Biochemist: The target is a DUF1918 domain-containing protein from Micrococcaceae, with this sequence: MEAQRVSTGQLRIGDHIEAWHRGKLFHRGRVTDVVPALELFWILDARTGTRKLLDPEALEIRHVEDPAQPLNRLSPA

The starting nanobody, numbered sequentially along its chain, is: QVQLVESGGGLVQPGGSLRLSCAASGFTLSNYIVAWFRQAPGKEREGVSWLSSKTDATTYVDSVKDRFTISRHNANNTVYLQMNMLKPEDTAIYYCAASKSARRLVTGIPADYWGQGTQVTVSS

Backbone model:
């Protein structure tokens, strides 16, 4: 068992992630873009409401469940 | 001496254009990832565009996407930021920065090289 580490190839738009470094949470948000040529990706930071550009080599990226998504049976049709 | 120097700022009306230059001396800029940052009055400094050292791949914050274009011109050791359709909210001091590490240009840690900044003012 080991901490999950992801590359830009393992990130998809819409993923909910946390970025950690040395046991400290630095960012949390949803992936909005991936820039493979720079090995970087964008999130919409949940705390600030702004996009942050992150380096998955510098931070430990963890996929997380959307905490506001229980089961959503659905939206009204 | 080793330095980055920005130029091309000024006063422009909304909807106008400016082209900023980031010229390197004392080192070869094409070996570096280059980014433009800006700091508006009363706001935190923010990165606006990034250019890869290898493939010229680029990325931009949403507020400038489709209006700003970063490009590299190796023959004169310069990176440009073409700014079109300027808005009052683009008013800021613009800085270029270069690093061999993308991390330093995305985390706000001081880059290997920073310019002194050039003022852009968008006002009627």
């Amino acid at each position: 068992m080991e901490a999950q580490r992801v590359s830009t190839g393992q990130l998809r738009i819409g993923d909910h992630i946390e970025a950690w470094h040395r046991g400290k949470l630095f960012h949390r948000g949803r992936v909005t873009d991936v820039v493979p040529a720079l090995e970087l990706f964008w999130i919409l930071d949940a705390r600030t409401g702004t996009r942050k550009l992150l380096d998955p080599e510098a931070l430990e990226i963890r996929h997380v469940e959307d905490p506001a998504q229980p089961l959503n049976r659905l939206s009204p049709a | 001496q080793v330095q980055l120097v920005e130029s091309g700022g000024g006063l422009v009306q909304p909807g106008g254009s400016l082209r900023l230059s980031c010229a390197a001396s004392g080192f070869t800029l094409s070996n570096y990832i280059v980014a433009w940052f800006r700091q508006a009055p009363g706001k935190e400094r923010e990165g606006v565009s990034w250019l890869s050292s290898k493939t010229d791949a680029t990325t931009y914050v949403d507020s400038v996407k489709d209006r700003f274009t970063i490009s590299r011109h190796n023959a004169n050791n310069t990176v440009y930021l073409q700014m079109n359709m300027l808005k009052p909210e683009d008013t800021a001091i613009y800085y270029c920065a270069a690093s061999k590490s993308a991390r330093r240009l995305v985390t706000g840690i001081p880059a290997d090289y920073w310019g002194q900044g050039t003022q852009v003012t968008v006002s009627s």

Structural biologist: All the structures and binding effects here are computed, not measured.

Biochemist: What does T59I do in the binder's CDR2?

Structural biologist: It is predicted to weaken binding. T59 rests against the target's V35 and W42 and hydrogen-bonds to W42, whereas the mutant cannot be placed reliably on the target. Isoleucine keeps threonine's branching but lacks its hydroxyl, so losing that bond is a plausible cause.

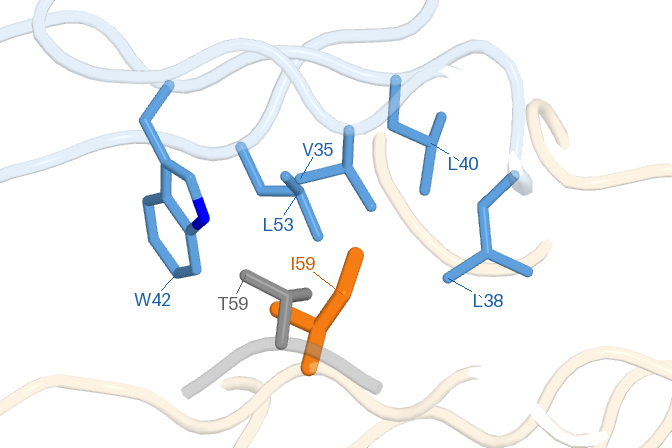
T59I near target V35, L38, L40, W42 and L53, with the old side chain gray, the new one orange and target residues blue. These views use one predicted model apiece and draw its polar contacts as dashes; the text counts only contacts that most of the models share.

Biochemist: And T59F together with A57G, also in CDR2?

Structural biologist: The modelled interaction gets weaker, and the binding position becomes uncertain. Binder A57 only grazes the target's A37 and L38, so it has little contact to lose. Phenylalanine cannot reproduce T59's bond to target W42, though glycine could also loosen the loop.

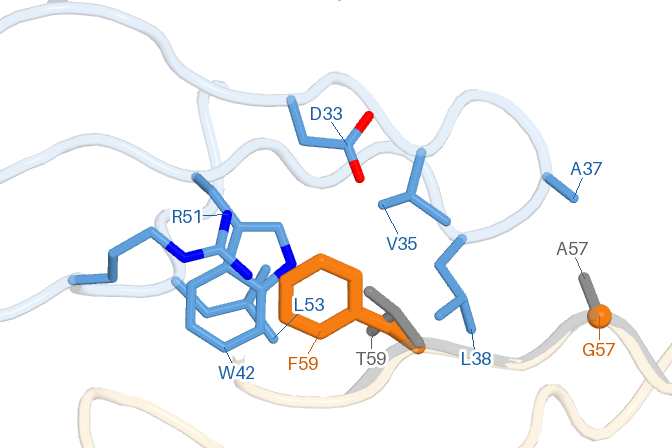
T59F and A57G laid onto the parent's pose, near target V35, A37, L38 and W42.

Biochemist: What about A102G in CDR3?

Structural biologist: The predicted effect is positive, so this becomes the parent sequence. A102 leans on target L40, while glycine just brushes L38, E39 and L40. Binder T55 gains contact with target A37, although T59 loses target V35 and R103 loses target A58. Removing the methyl group may let the loop settle differently.

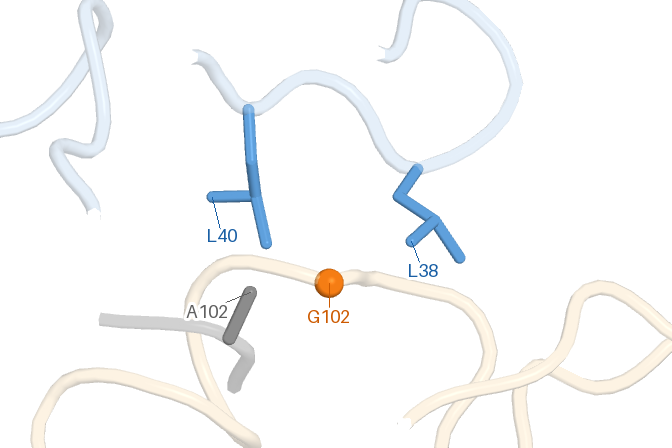
A102G beside target L38 and L40.

Biochemist: How does A57K fare with R103D in CDR3?

Structural biologist: The modelled interface deteriorates, leaving no dependable pose. Binder A57 hardly reaches target A37, but R103 lies against the target's D55 and E57 and forms a salt bridge with E57. Aspartate would bring a negative charge to those acids. Repulsion seems likely, though the lysine may contribute.

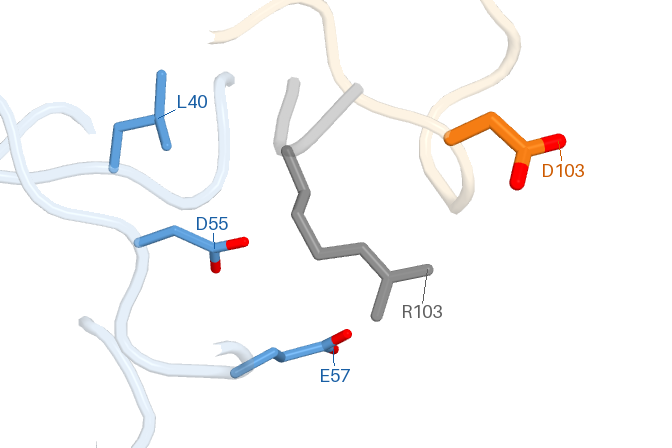
R103D laid onto the parent's pose, near target L40, D55 and E57.

Biochemist: Further along CDR3, what happens with P110G?

Structural biologist: The modelled interaction gets stronger, and the parent sequence takes this substitution. Neither residue makes lasting contact with the target, yet binder T59 regains target V35. Glycine frees a backbone that proline restrains, so the effect is presumably indirect.

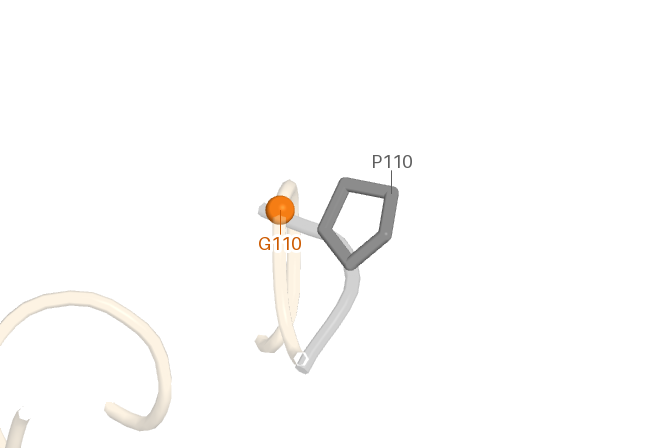
P110G, with no target residue close enough to draw.

Biochemist: And I33L in CDR1?

Structural biologist: Here the predicted effect is negative. Both side chains sit against target L38 and differ only in branching, so the contacts don't explain the result.

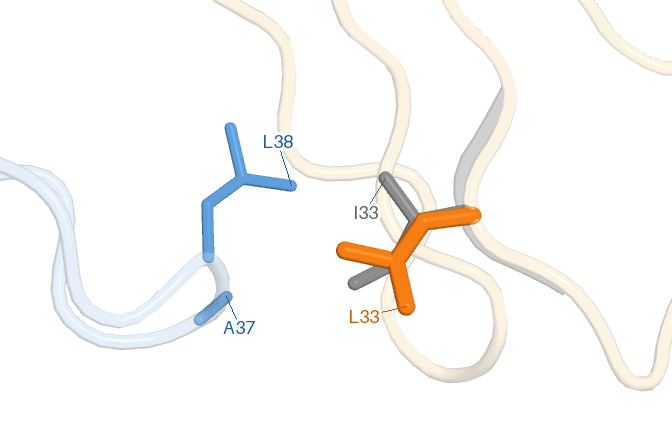
I33L beside target A37 and L38.

Biochemist: Suppose S52A in CDR2 is combined with V106L in CDR3.

Structural biologist: The modelled interface improves, and both enter the parent sequence. Binder S52 sits against target A37, while alanine only skims A37 and L38. V106 touches just target L40, whereas leucine reaches L40, L53, L54 and D55. A longer hydrophobic side chain appears to suit this leucine-rich patch, but the credit belongs to the pair.

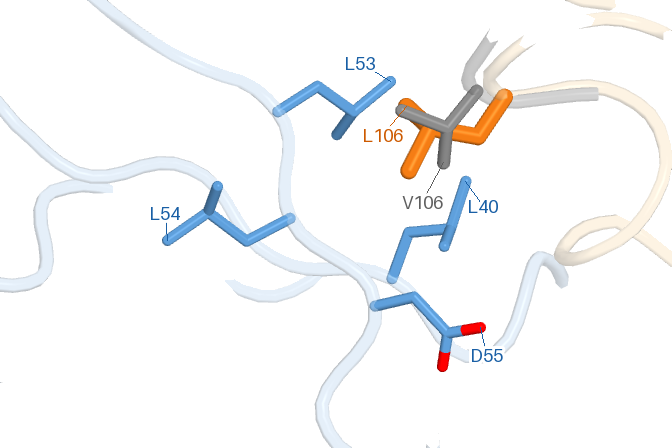
V106L among target L40, L53, L54 and D55.

Biochemist: What does T59A do?

Structural biologist: It is expected to weaken binding. Alanine still touches target W42 but cannot hydrogen-bond to it. Binder W50 also loses contact with W42, and a new hydrogen bond from binder S101 to target E39 doesn't compensate. Since a smaller residue also does worse, crowding alone seems unlikely to explain the preference for threonine.

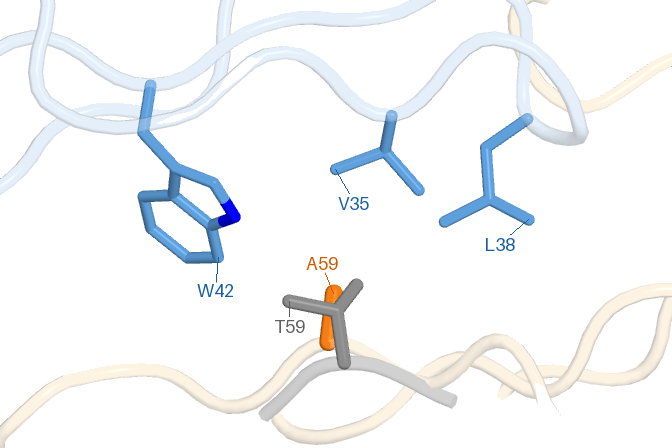
T59A near target V35, L38 and W42.

Biochemist: How about W50M in CDR2 with R103M?

Structural biologist: The modelled interaction gets much weaker, with no trustworthy pose. Binder W50 spans the target's L38, W42 and L53, while R103 lies along target E39, D55 and E57, forming salt bridges with both glutamates. Methionine offers neither the broad aromatic face nor the positive charge, so either loss could matter.

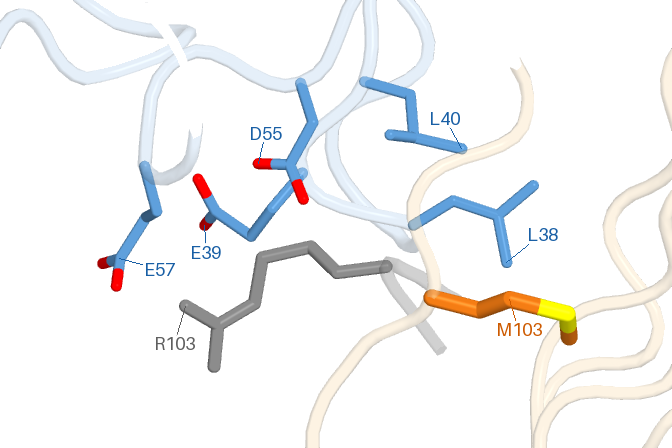
R103M near target L38, E39, L40, D55 and E57.

Biochemist: And S101D with L106M, both in CDR3?

Structural biologist: The predicted effect is strongly negative, and the binder's placement is uncertain. S101 sits at the fringe of target E39, which could repel an aspartate. Methionine remains hydrophobic, but may fit target L40, L53, L54 and D55 less snugly than branched L106 does. The two effects can't be separated.

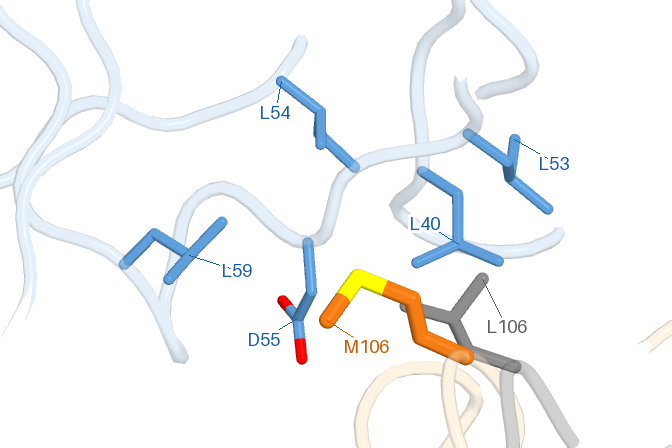
L106M among target L40, L53, L54, D55 and L59.

Biochemist: What comes of pairing T59F with L106N?

Structural biologist: The modelled interface deteriorates sharply, and no convincing complex emerges. Phenylalanine removes the hydroxyl that bonds to target W42. Asparagine is close to leucine in size, but would place a polar amide against the target's L40, L53 and L54. Both changes plausibly carry a cost.

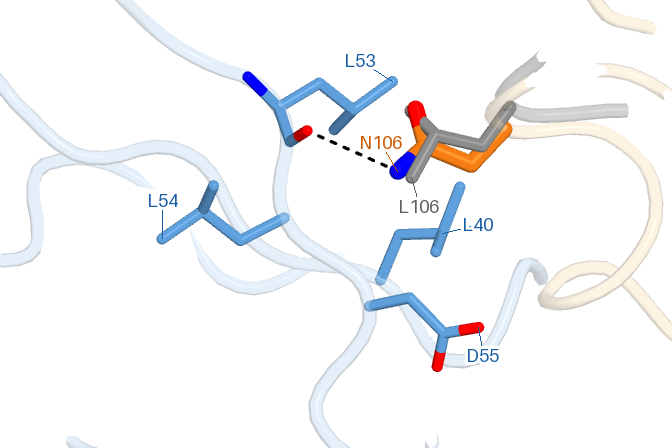
L106N among target L40, L53, L54 and D55.

Biochemist: And I33N with S101T?

Structural biologist: Together they are predicted to strengthen binding, and the parent sequence keeps both. N33 touches target L38 as isoleucine does, while T101 gives up serine's faint contact with target E39. The gains appear in CDR2, where A52 now rests on target A37 and L38, and T55 on A37. That suggests a better-seated loop, without showing which substitution is responsible.

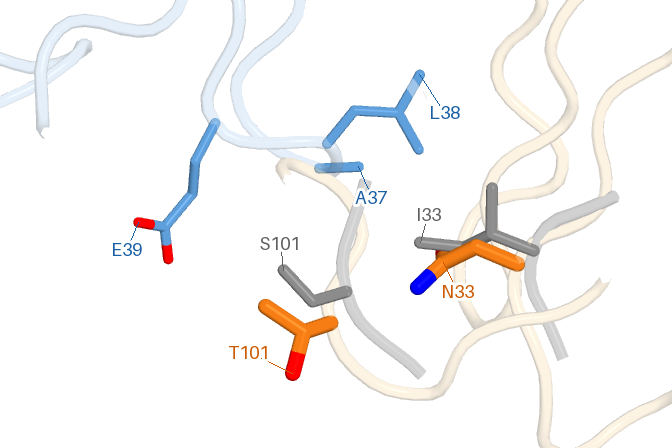
I33N and S101T near target A37, L38 and E39.

Biochemist: What about T59N with G102K?

Structural biologist: The modelled interaction becomes far weaker, without a reliable pose. Binder T59 touches target V35 and bonds to W42; asparagine can form hydrogen bonds too, but with a different reach and geometry. G102 lightly touches target L38 and L40, where a long, charged lysine might not fit. Either could be at fault.

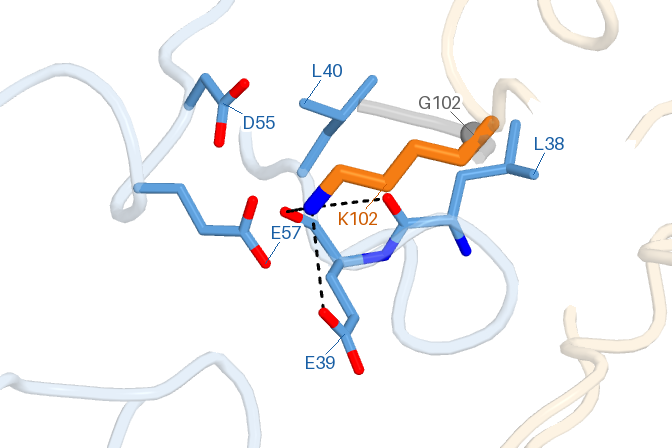
G102K near target L38, E39, L40, D55 and E57.

Biochemist: How does the mutant with W50M and L106K do?

Structural biologist: It is predicted to weaken binding greatly, and its position on the target is unresolved. Binder W50 covers target L38, W42 and L53, while L106 covers L40, L53, L54 and D55. Lysine might reach the acidic D55, but would also bring charge onto the leucines. Altering both residues probably strips away much of the hydrophobic contact.

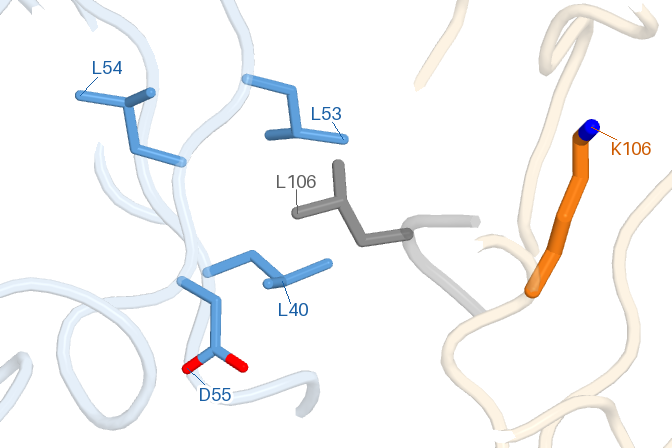
L106K laid onto the parent's pose, among target L40, L53, L54 and D55.

Biochemist: And T59F by itself?

Structural biologist: The predicted effect is large and negative. The ring touches target V35 and L38, but the hydrogen bond to W42 disappears, and binder A52 and T55 both lose target A37. Extra hydrophobic surface apparently cannot replace that bond, and the ring may displace CDR2.

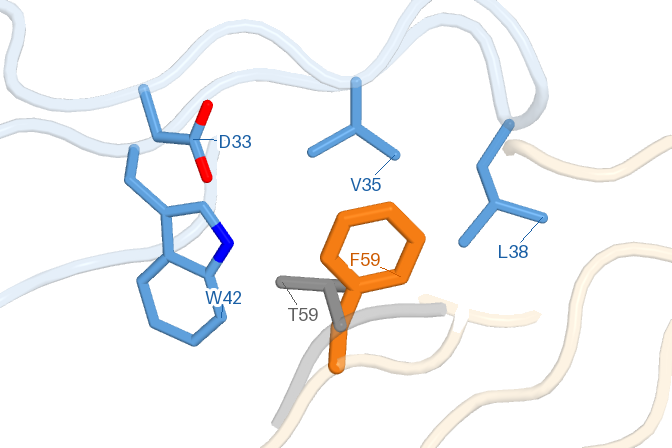
T59F near target D33, V35, L38 and W42.

Biochemist: What if N33I and A52S restore those two starting residues?

Structural biologist: The modelled interface deteriorates markedly. Isoleucine still touches target L38, while serine keeps A37 but loses L38. Binder T59 gains packing against target W42 as V61 loses it, and R103 loses both its backbone hydrogen bond with target L38 and its packing against E39. The pair may help position the neighbouring loops, though their separate roles remain unknown.

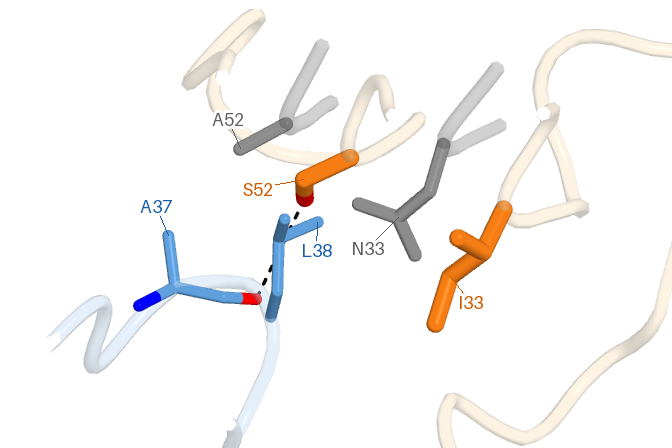
A52S and N33I beside target A37 and L38.

Biochemist: Which design comes out best overall?

Structural biologist: The one carrying I33N, S52A, S101T, A102G, V106L and P110G. Its modelled interaction is much stronger than the starting design's, and its interface is predicted with confidence. Its sequence is: QVQLVESGGGLVQPGGSLRLSCAASGFTLSNYNVAWFRQAPGKEREGVSWLASKTDATTYVDSVKDRFTISRHNANNTVYLQMNMLKPEDTAIYYCAASKTGRRLLTGIGADYWGQGTQVTVSS

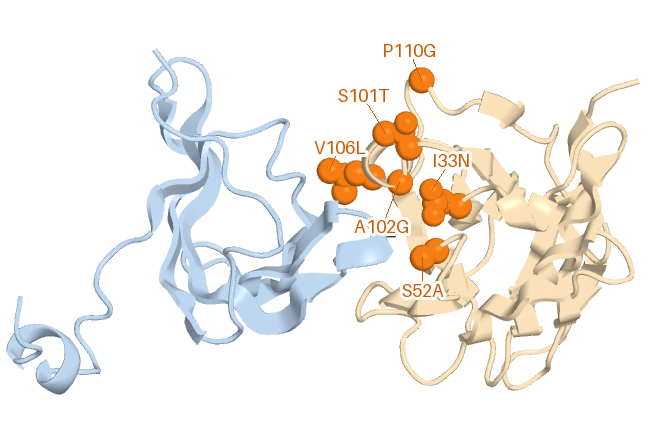
The whole final complex, with the target pale blue, the binder pale orange and side chains that differ from the start as orange spheres.

Biochemist: So what does this target want from a binder?

Structural biologist: The predictions favor hydrophobic coverage with a few well-placed polar partners. A broad aromatic residue, binder W50, covers target L38, W42 and L53, and a leucine at binder position 106 fits against target L40, L53, L54 and D55. Threonine at binder position 59 supplies a hydrogen bond to target W42, and every mutant that replaces it fares worse.

For the target's acidic E39, D55 and E57, the predictions favor a positive partner: in the best design, R103 forms salt bridges with E39 and D55. In the binder's framework, V61 touches target W42, while D62 and the backbone of Y60 engage target R51, though no substitution tests these.

Around target A37 and L38, the predictions favor N33 with a small A52, and in CDR3 they favor glycines at 102 and 110. They argue against losing the threonine at 59. More tentatively, because these changes come only in pairs, they also argue against acids at binder positions 101 or 103, a long side chain at 102, polar or charged residues at 106, and methionine in place of W50, R103 or L106.